The target is a type II toxin-antitoxin RelE/ParE family toxin from an unclassified Zunongwangia, possibly one domain of it: MAFKILITTEAKVDIAEGVEWYEDKSAGLGEKFLQDLDLQLNYISRFPEHFQTRDTGFREIGLDKFPYVIVYVFKSNNVIILAVFNTYQDPTKKP

The starting binder is a nanobody, numbered sequentially rather than by an antibody scheme: EVQLVESGGGVVQPGGSLRLSCVASRIKGGLRFMAWYRQTPGNQRDWLATILLGGSTEYADSVKGRFTVSRDNAKNTVYLQMNSLRPEDTALYYCRDAYRDYWGQGTLVTVSS

Here is the predicted structure of the unmutated complex.
Amino acid sequence: MAFKILITTEAKVDIAEGVEWYEDKSAGLGEKFLQDLDLQLNYISRFPEHFQTRDTGFREIGLDKFPYVIVYVFKSNNVIILAVFNTYQDPTKKP
Amino acid sequence: EVQLVESGGGVVQPGGSLRLSCVASRIKGGLRFMAWYRQTPGNQRDWLATILLGGSTEYADSVKGRFTVSRDNAKNTVYLQMNSLRPEDTALYYCRDAYRDYWGQGTLVTVSS
Repeated sequence: MAFKILITTEAKVDIAEGVEWYEDKSAGLGEKFLQDLDLQLNYISRFPEHFQTRDTGFREIGLDKFPYVIVYVFKSNNVIILAVFNTYQDPTKKP
Repeated sequence: EVQLVESGGGVVQPGGSLRLSCVASRIKGGLRFMAWYRQTPGNQRDWLATILLGGSTEYADSVKGRFTVSRDNAKNTVYLQMNSLRPEDTALYYCRDAYRDYWGQGTLVTVSS
């Protein structure tokens, strides 16, 4: 059973910015970014509670091939996508 | 390197209110994923509230309805409005940039009659 995905306006902006950034790097790279994102969205639509709520109150799933995370909540049987963040904003903080 | 400075702590009576501020400096890309925590001696830090760049928020059940997190992007600042304070809210309060995993040094809140 797949639950409904709802994407906030802010998360749509995040996705569009990511697509544009990668497409500017190389033609077709934006599409690969979207494919990775869609794969992860499909996963959490079926298994929204697989990733536990973090000590921020939100759940996260990382993209497979791109350094991004999807920030979401599962409420009232909906998967609500709140942000799509680049994970390499400050490389000095990586473990 | 990001620096986070909390302020606004102090002594307040039960039922009172305080507003904490967390000012960020040397930040790149804005305050995308900011959170508040508190800690009492000998205990782990407890998560209280989070605010994302887009304005989405989440609250721990223990503070929901009493605490409100907000942001002023022009000032690189997040706030924690604390209402209906109780003695058990006495703690050191920290802000955190959860996106970059930076912490402030904390501001002390004491709730006592």

The target's site spans strand residues, including Glu60, Val71, Lys75, Leu82 and Phe85, the loop from Asp55 to Phe58, a loop around Tyr88, and helical Asp14. The binder meets it with all three CDR loops and framework residues Tyr37 and Trp47. All structures and outcomes here are unverified computational predictions, not measurements.

Problem: True or false: changing the binder's Ala98 to Lys and Tyr102 to Trp weakens predicted binding.

Solution: True, it weakens. In CDR3, Lys98 leans more fully on the target's Thr56, but Trp102 keeps no steady contact. Tyr102 hydrogen-bonded to the target's Asp90 and Thr92, so losing its hydroxyl may contribute. The starting design stays.

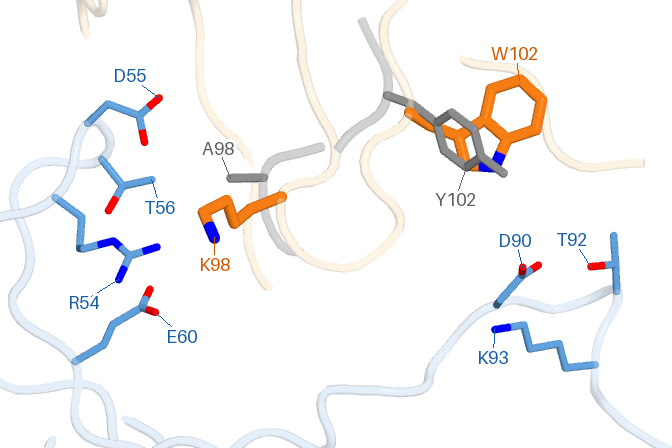
Tyr102 to Trp and Ala98 to Lys near target Thr56, Asp90 and Thr92, with old side chains gray, new ones orange and target residues blue. Here and below, any dashes link polar atoms that lie close in one sampled model; the discussion ignores those that don't recur across predictions.

Problem: Does changing the binder's Glu58 to His and Tyr99 to Trp improve predicted binding?

Solution: No, it makes it far worse, with no reliable placement of the binder. Glu58 in CDR2 formed a salt bridge with the target's Lys75, and Tyr99 in CDR3 hydrogen-bonded to the target's Gln89 and Asn86 backbone. Removing a negative charge and enlarging a ring could each be costly.

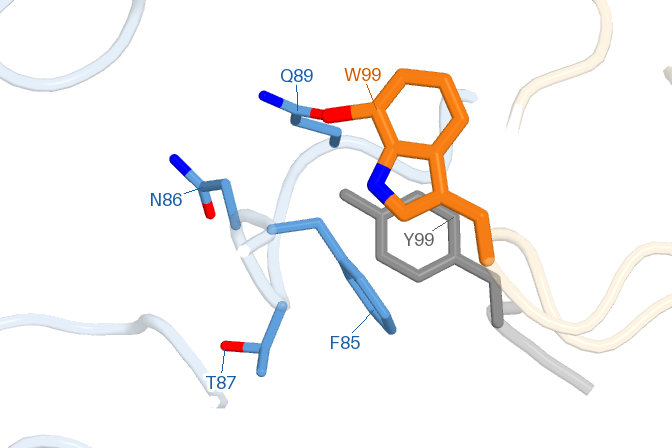
Tyr99 to Trp beside target Phe85, Asn86 and Gln89.

Problem: Would one anticipate weaker predicted binding with the binder's Phe33 to Pro and Gly54 to Tyr?

Solution: Yes, predicted binding is much weaker, and the binding arrangement becomes uncertain. Phe33 in CDR1 lay against the target's Thr56, Phe58 and Phe85, a span proline is unlikely to cover. Gly54 in CDR2 only grazed the target's Glu10, and tyrosine may not fit there.

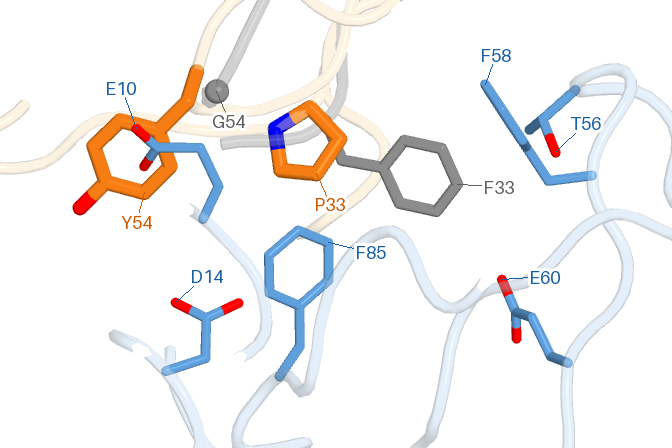
Phe33 to Pro and Gly54 to Tyr, overlaid on the earlier pose, near target Glu10, Phe58 and Phe85.

Problem: Is the binder with Arg32 to Lys and Tyr99 to Leu expected to bind worse than the best design so far?

Solution: No, it is predicted to bind better, and both substitutions are kept. CDR1 position 32 gives up a salt bridge with the target's Asp14, and position 99 loses its hydrogen bonds, yet both still rest on the target's Phe85. The binder's Phe33 now also reaches the target's Glu60 and Val71. Perhaps smaller side chains let the surfaces settle closer.

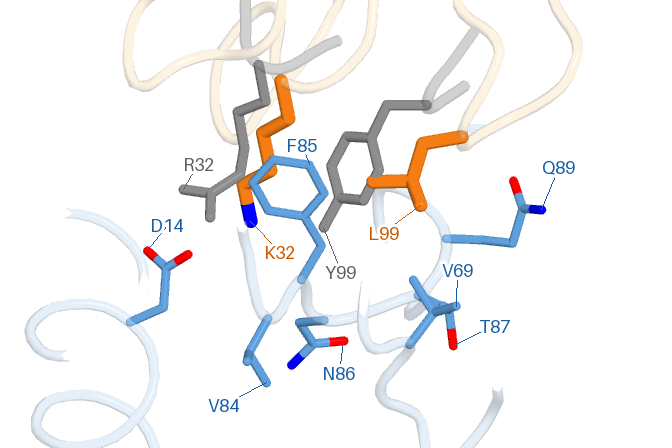
Tyr99 to Leu and Arg32 to Lys around target Asp14, Phe85 and Gln89.

Problem: Would changing the binder's Thr50 to Ser and Leu99 to Val disrupt modelled binding?

Solution: Yes, predicted binding falls. Ser50 in CDR2 retains the hydrogen bond to the target's Thr56 backbone but, lacking threonine's methyl group, no longer packs against that residue or Phe58. Val99 adds contact with the target's Tyr88, which apparently does not compensate. The binder keeps Thr50 and Leu99.

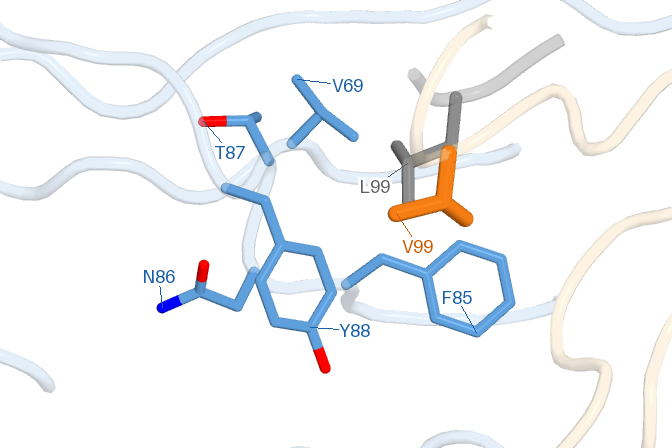
Leu99 to Val beside target Phe85 and Tyr88.

Problem: True or false: changing the binder's Leu52 to Val and Thr57 to Trp weakens predicted binding.

Solution: True, and sharply, leaving no dependable model of the complex. Both sit in CDR2. Leu52 fitted against the target's hydrophobic Phe58 and Leu82, which valine may be too short to reach. Thr57 only brushed the target's Phe58, and bulky tryptophan could distort its surroundings.

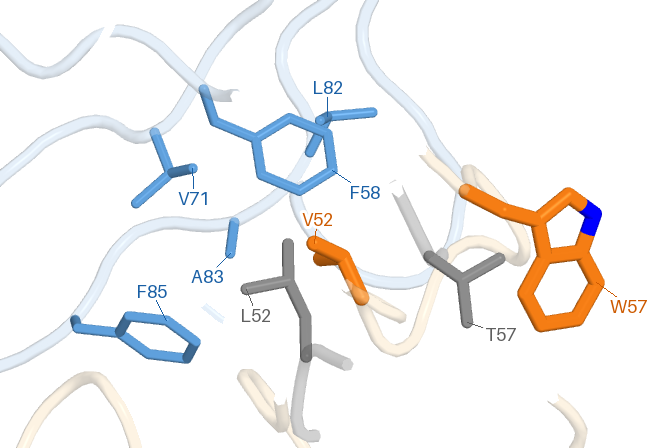
Leu52 to Val and Thr57 to Trp near target Phe58 and Leu82.

Problem: Does changing the binder's Gly30 to Pro and Ala98 to Val improve predicted binding?

Solution: Yes, and both are carried forward. Val98 nestles against the target's Thr56, which alanine hardly reached, and the binder's Ser56 gains contact with the target's Leu82. Lys98 also reached that threonine in a design that fared worse, so the contact alone guarantees nothing. Position 30 has no steady contact before or after, though proline might stiffen CDR1.

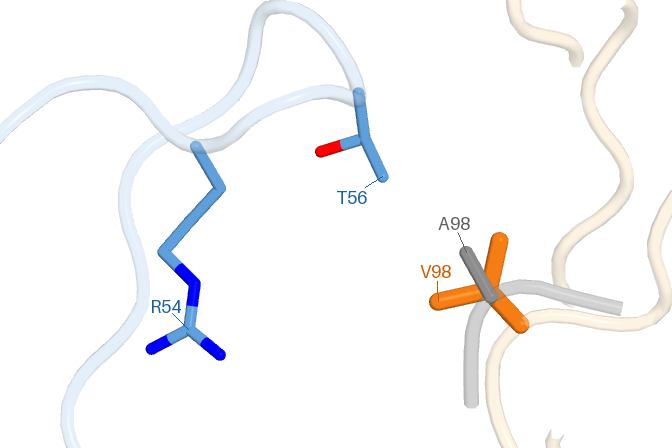
Ala98 to Val beside target Arg54 and Thr56.

Problem: Would one anticipate weaker predicted binding with the binder's Thr57 to Ile and Arg96 to Ser?

Solution: Yes, computed binding is far weaker, with no trustworthy pose. Arg96 in CDR3 formed a salt bridge with the target's Asp55, which short, neutral serine cannot replace. Yet both substitutions tried at the binder's Thr57 have accompanied large losses, so isoleucine may share the responsibility.

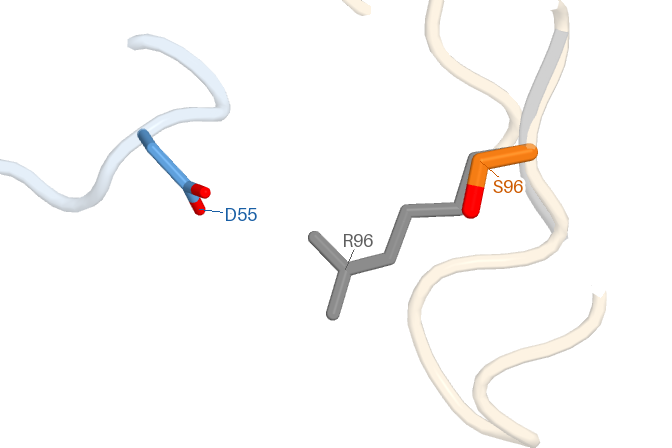
Arg96 to Ser, overlaid on the earlier pose, near target Asp55.

Problem: Is the binder with Phe33 to Gln and Arg100 to Ile expected to bind worse than the best design so far?

Solution: Yes, it is expected to bind worse. Gln33 merely skims the target's Thr56, Phe58, Val71 and Phe85, where the ring sat firmly. A flexible polar chain probably covers this largely nonpolar patch poorly. In CDR3, Ile100 packs against the target's Tyr88 where arginine only brushed Gln89, but the pair is not kept.

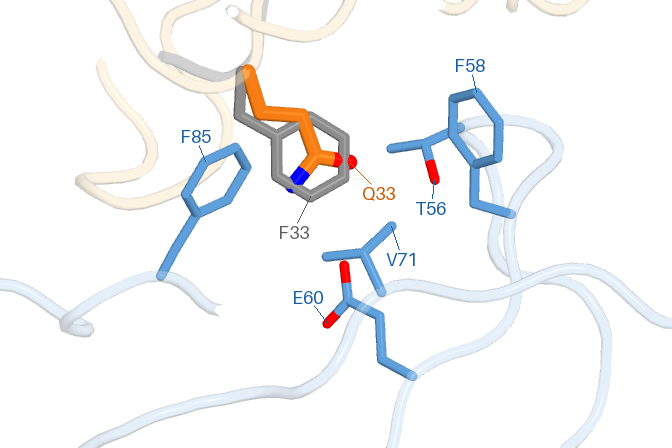
Phe33 to Gln among target Thr56, Phe58, Val71 and Phe85.

Problem: Would changing the binder's Lys32 to Arg and Leu99 to Tyr disrupt modelled binding?

Solution: Yes, predicted binding drops steeply. These are the starting residues. Arg32 recovers its salt bridge with the target's Asp14, while Tyr99 lies against the target's Phe85 without its former hydrogen bonds. The result supports Lys32 and Leu99 as a pair without separating their contributions, and shows that an extra salt bridge need not mean a better design.

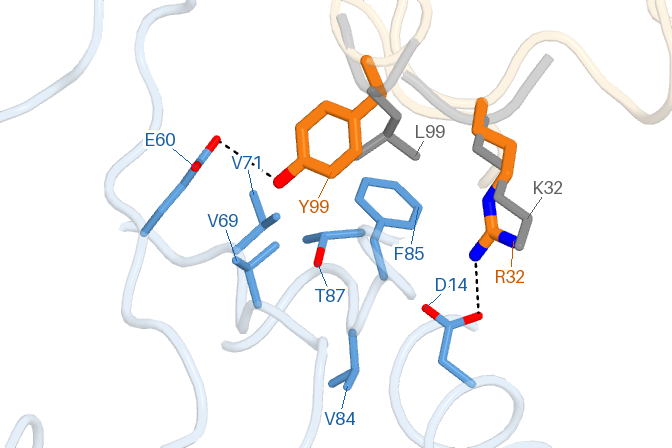
Leu99 to Tyr and Lys32 to Arg near target Asp14 and Phe85.

Problem: True or false: changing the binder's Phe33 to Asp and Arg100 to Asp weakens predicted binding.

Solution: True, severely, and the binder finds no convincing position. Asp33 would put a negative charge on the nonpolar patch, near the target's acidic Glu60. Arg100 made only glancing contact with the target's Gln89, but reversing its charge could also matter.

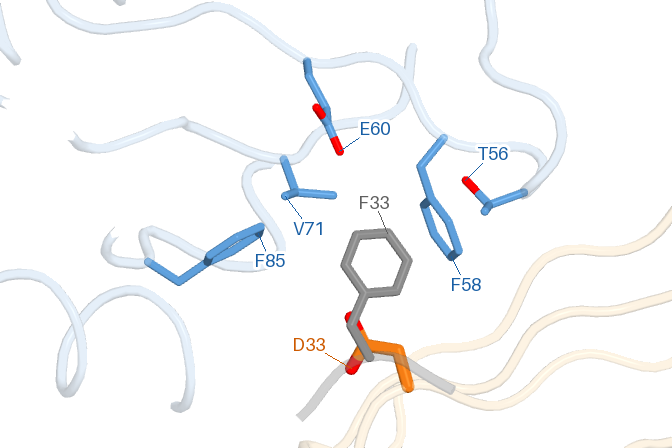
Phe33 to Asp near target Phe58, Glu60, Val71 and Phe85.

Problem: Does changing the binder's Lys28 to Thr and Leu52 to Tyr improve predicted binding?

Solution: No, it becomes far worse, and the pose is unresolved. Lys28 in CDR1 had no steady contact, which makes position 52 the likelier cause. Tyrosine may be too large for leucine's place against the target's Phe58 and Leu82.

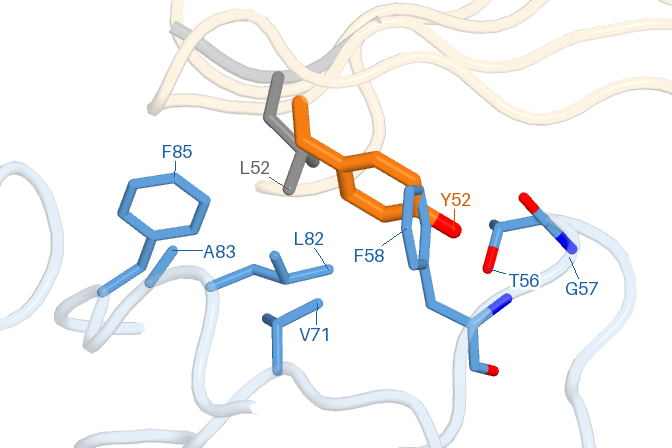
Leu52 to Tyr, overlaid on the earlier pose, near target Phe58 and Leu82.

Problem: Would one anticipate weaker predicted binding with the binder's Leu52 to Ile and Asp101 to Glu?

Solution: Yes, predicted binding is weaker. Ile52 still meets the target's Phe58 and Leu82, and CDR3 position 101 makes no lasting contact either way, so the contacts do not explain the loss. With valine and tyrosine also in designs that fared worse, leucine's particular shape may matter.

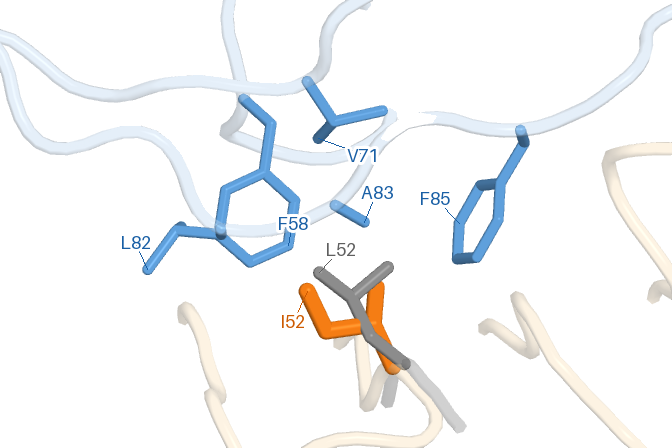
Leu52 to Ile beside target Phe58 and Leu82.

Problem: Is the binder with Phe33 to Tyr and Leu53 to Lys expected to bind worse than the best design so far?

Solution: No, it is predicted to bind better, and both are adopted. Tyr33 keeps a ring against the target's Thr56, Val71 and Phe85, while adding hydrogen bonds to Thr56 and Glu60. In CDR2, Leu53 hardly met the target's Phe85, whereas Lys53 lies along it and forms a salt bridge with the target's Asp14. Each seems to combine nonpolar packing with a well-placed polar tip, so either or both could supply the gain.

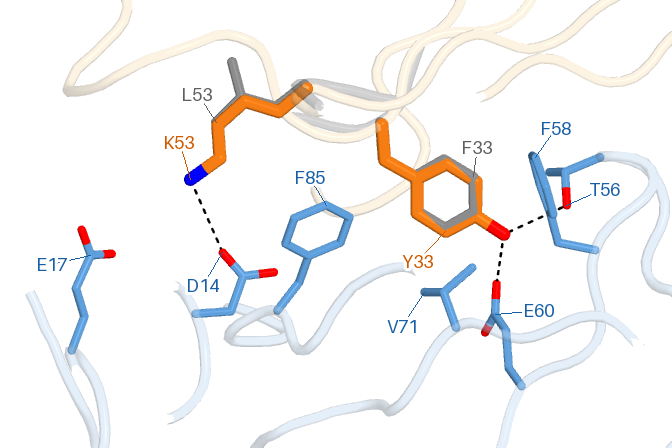
Phe33 to Tyr and Leu53 to Lys near target Asp14, Thr56, Glu60 and Phe85.

Problem: Would changing the binder's Tyr33 to Ser and Arg100 to Gly disrupt modelled binding?

Solution: Yes, predicted binding suffers greatly. Ser33 loses the hydrogen bonds and only grazes the target's Phe85, suggesting that a hydroxyl needs the ring to carry it into place. Arg100 had come to rest on the target's Tyr88, and both that contact and the binder's Leu99 contact there disappear. A new hydrogen bond from the binder's Lys32 to the target's Asn86 backbone does not rescue the design.

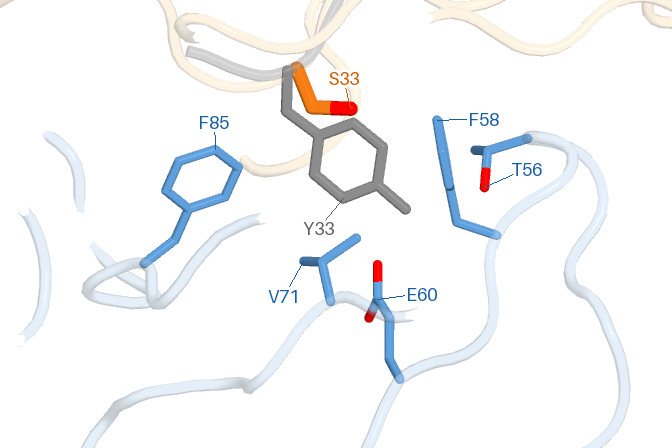
Tyr33 to Ser among target Thr56, Glu60, Val71 and Phe85.

Problem: True or false: changing the binder's Ser56 to Lys and Arg96 to Ser weakens predicted binding.

Solution: True, it weakens. Lys56 in CDR2 touches the target's Phe58 as well as Leu82, but two salt bridges vanish: binder Arg96 to target Asp55, and binder Glu58 to target Lys75. The added positive charge may disturb the latter pair. Both designs carrying Ser96 fare worse, which suggests that the arginine is worth keeping.

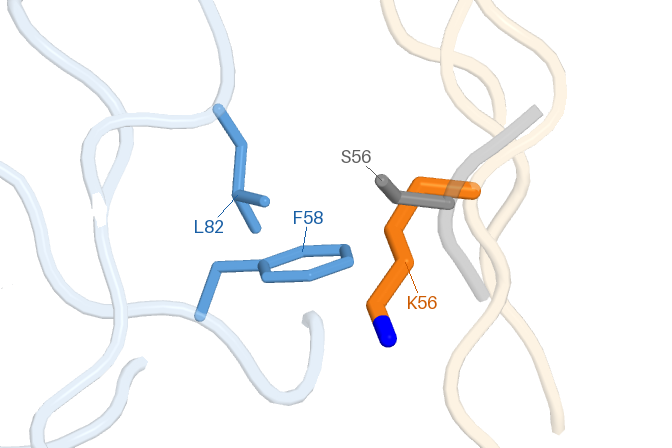
Ser56 to Lys beside target Phe58 and Leu82.

The best design overall carries Gly30 to Pro, Arg32 to Lys, Phe33 to Tyr, Leu53 to Lys, Ala98 to Val and Tyr99 to Leu. It is predicted to bind far better than the starting nanobody, with a confidently modelled interface: EVQLVESGGGVVQPGGSLRLSCVASRIKGPLKYMAWYRQTPGNQRDWLATILKGGSTEYADSVKGRFTVSRDNAKNTVYLQMNSLRPEDTALYYCRDVLRDYWGQGTLVTVSS

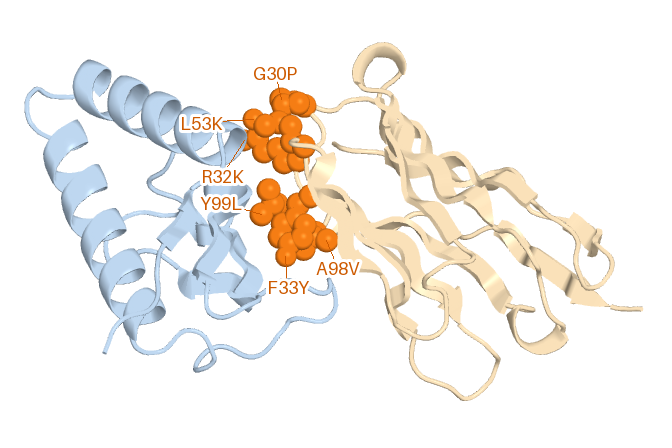
The final complex, with the target pale blue, the binder pale orange and side chains that differ from the start as orange spheres.

What does this target want? Substitutions came in pairs, so individual preferences remain inferences. The predictions favor an aromatic ring at binder position 33 over the target's Val71 and Phe85, preferably tyrosine, which also hydrogen-bonds to Thr56 and Glu60. They favor the binder's Lys32 and Leu99 against the target's Phe85, Leu52 against its Phe58 and Leu82, and Thr50 and Val98 against its Thr56. Framework Tyr37 and Trp47, never varied, hold the target's loop around Asp55.

Around this core, the favored charge pairs are binder Lys53 with target Asp14, binder Arg96 with target Asp55, and binder Glu58 with target Lys75. The predictions argue against small or nonaromatic residues at binder position 33, reshaping Leu52, enlarging Thr57, and restoring Arg32 and Tyr99 together.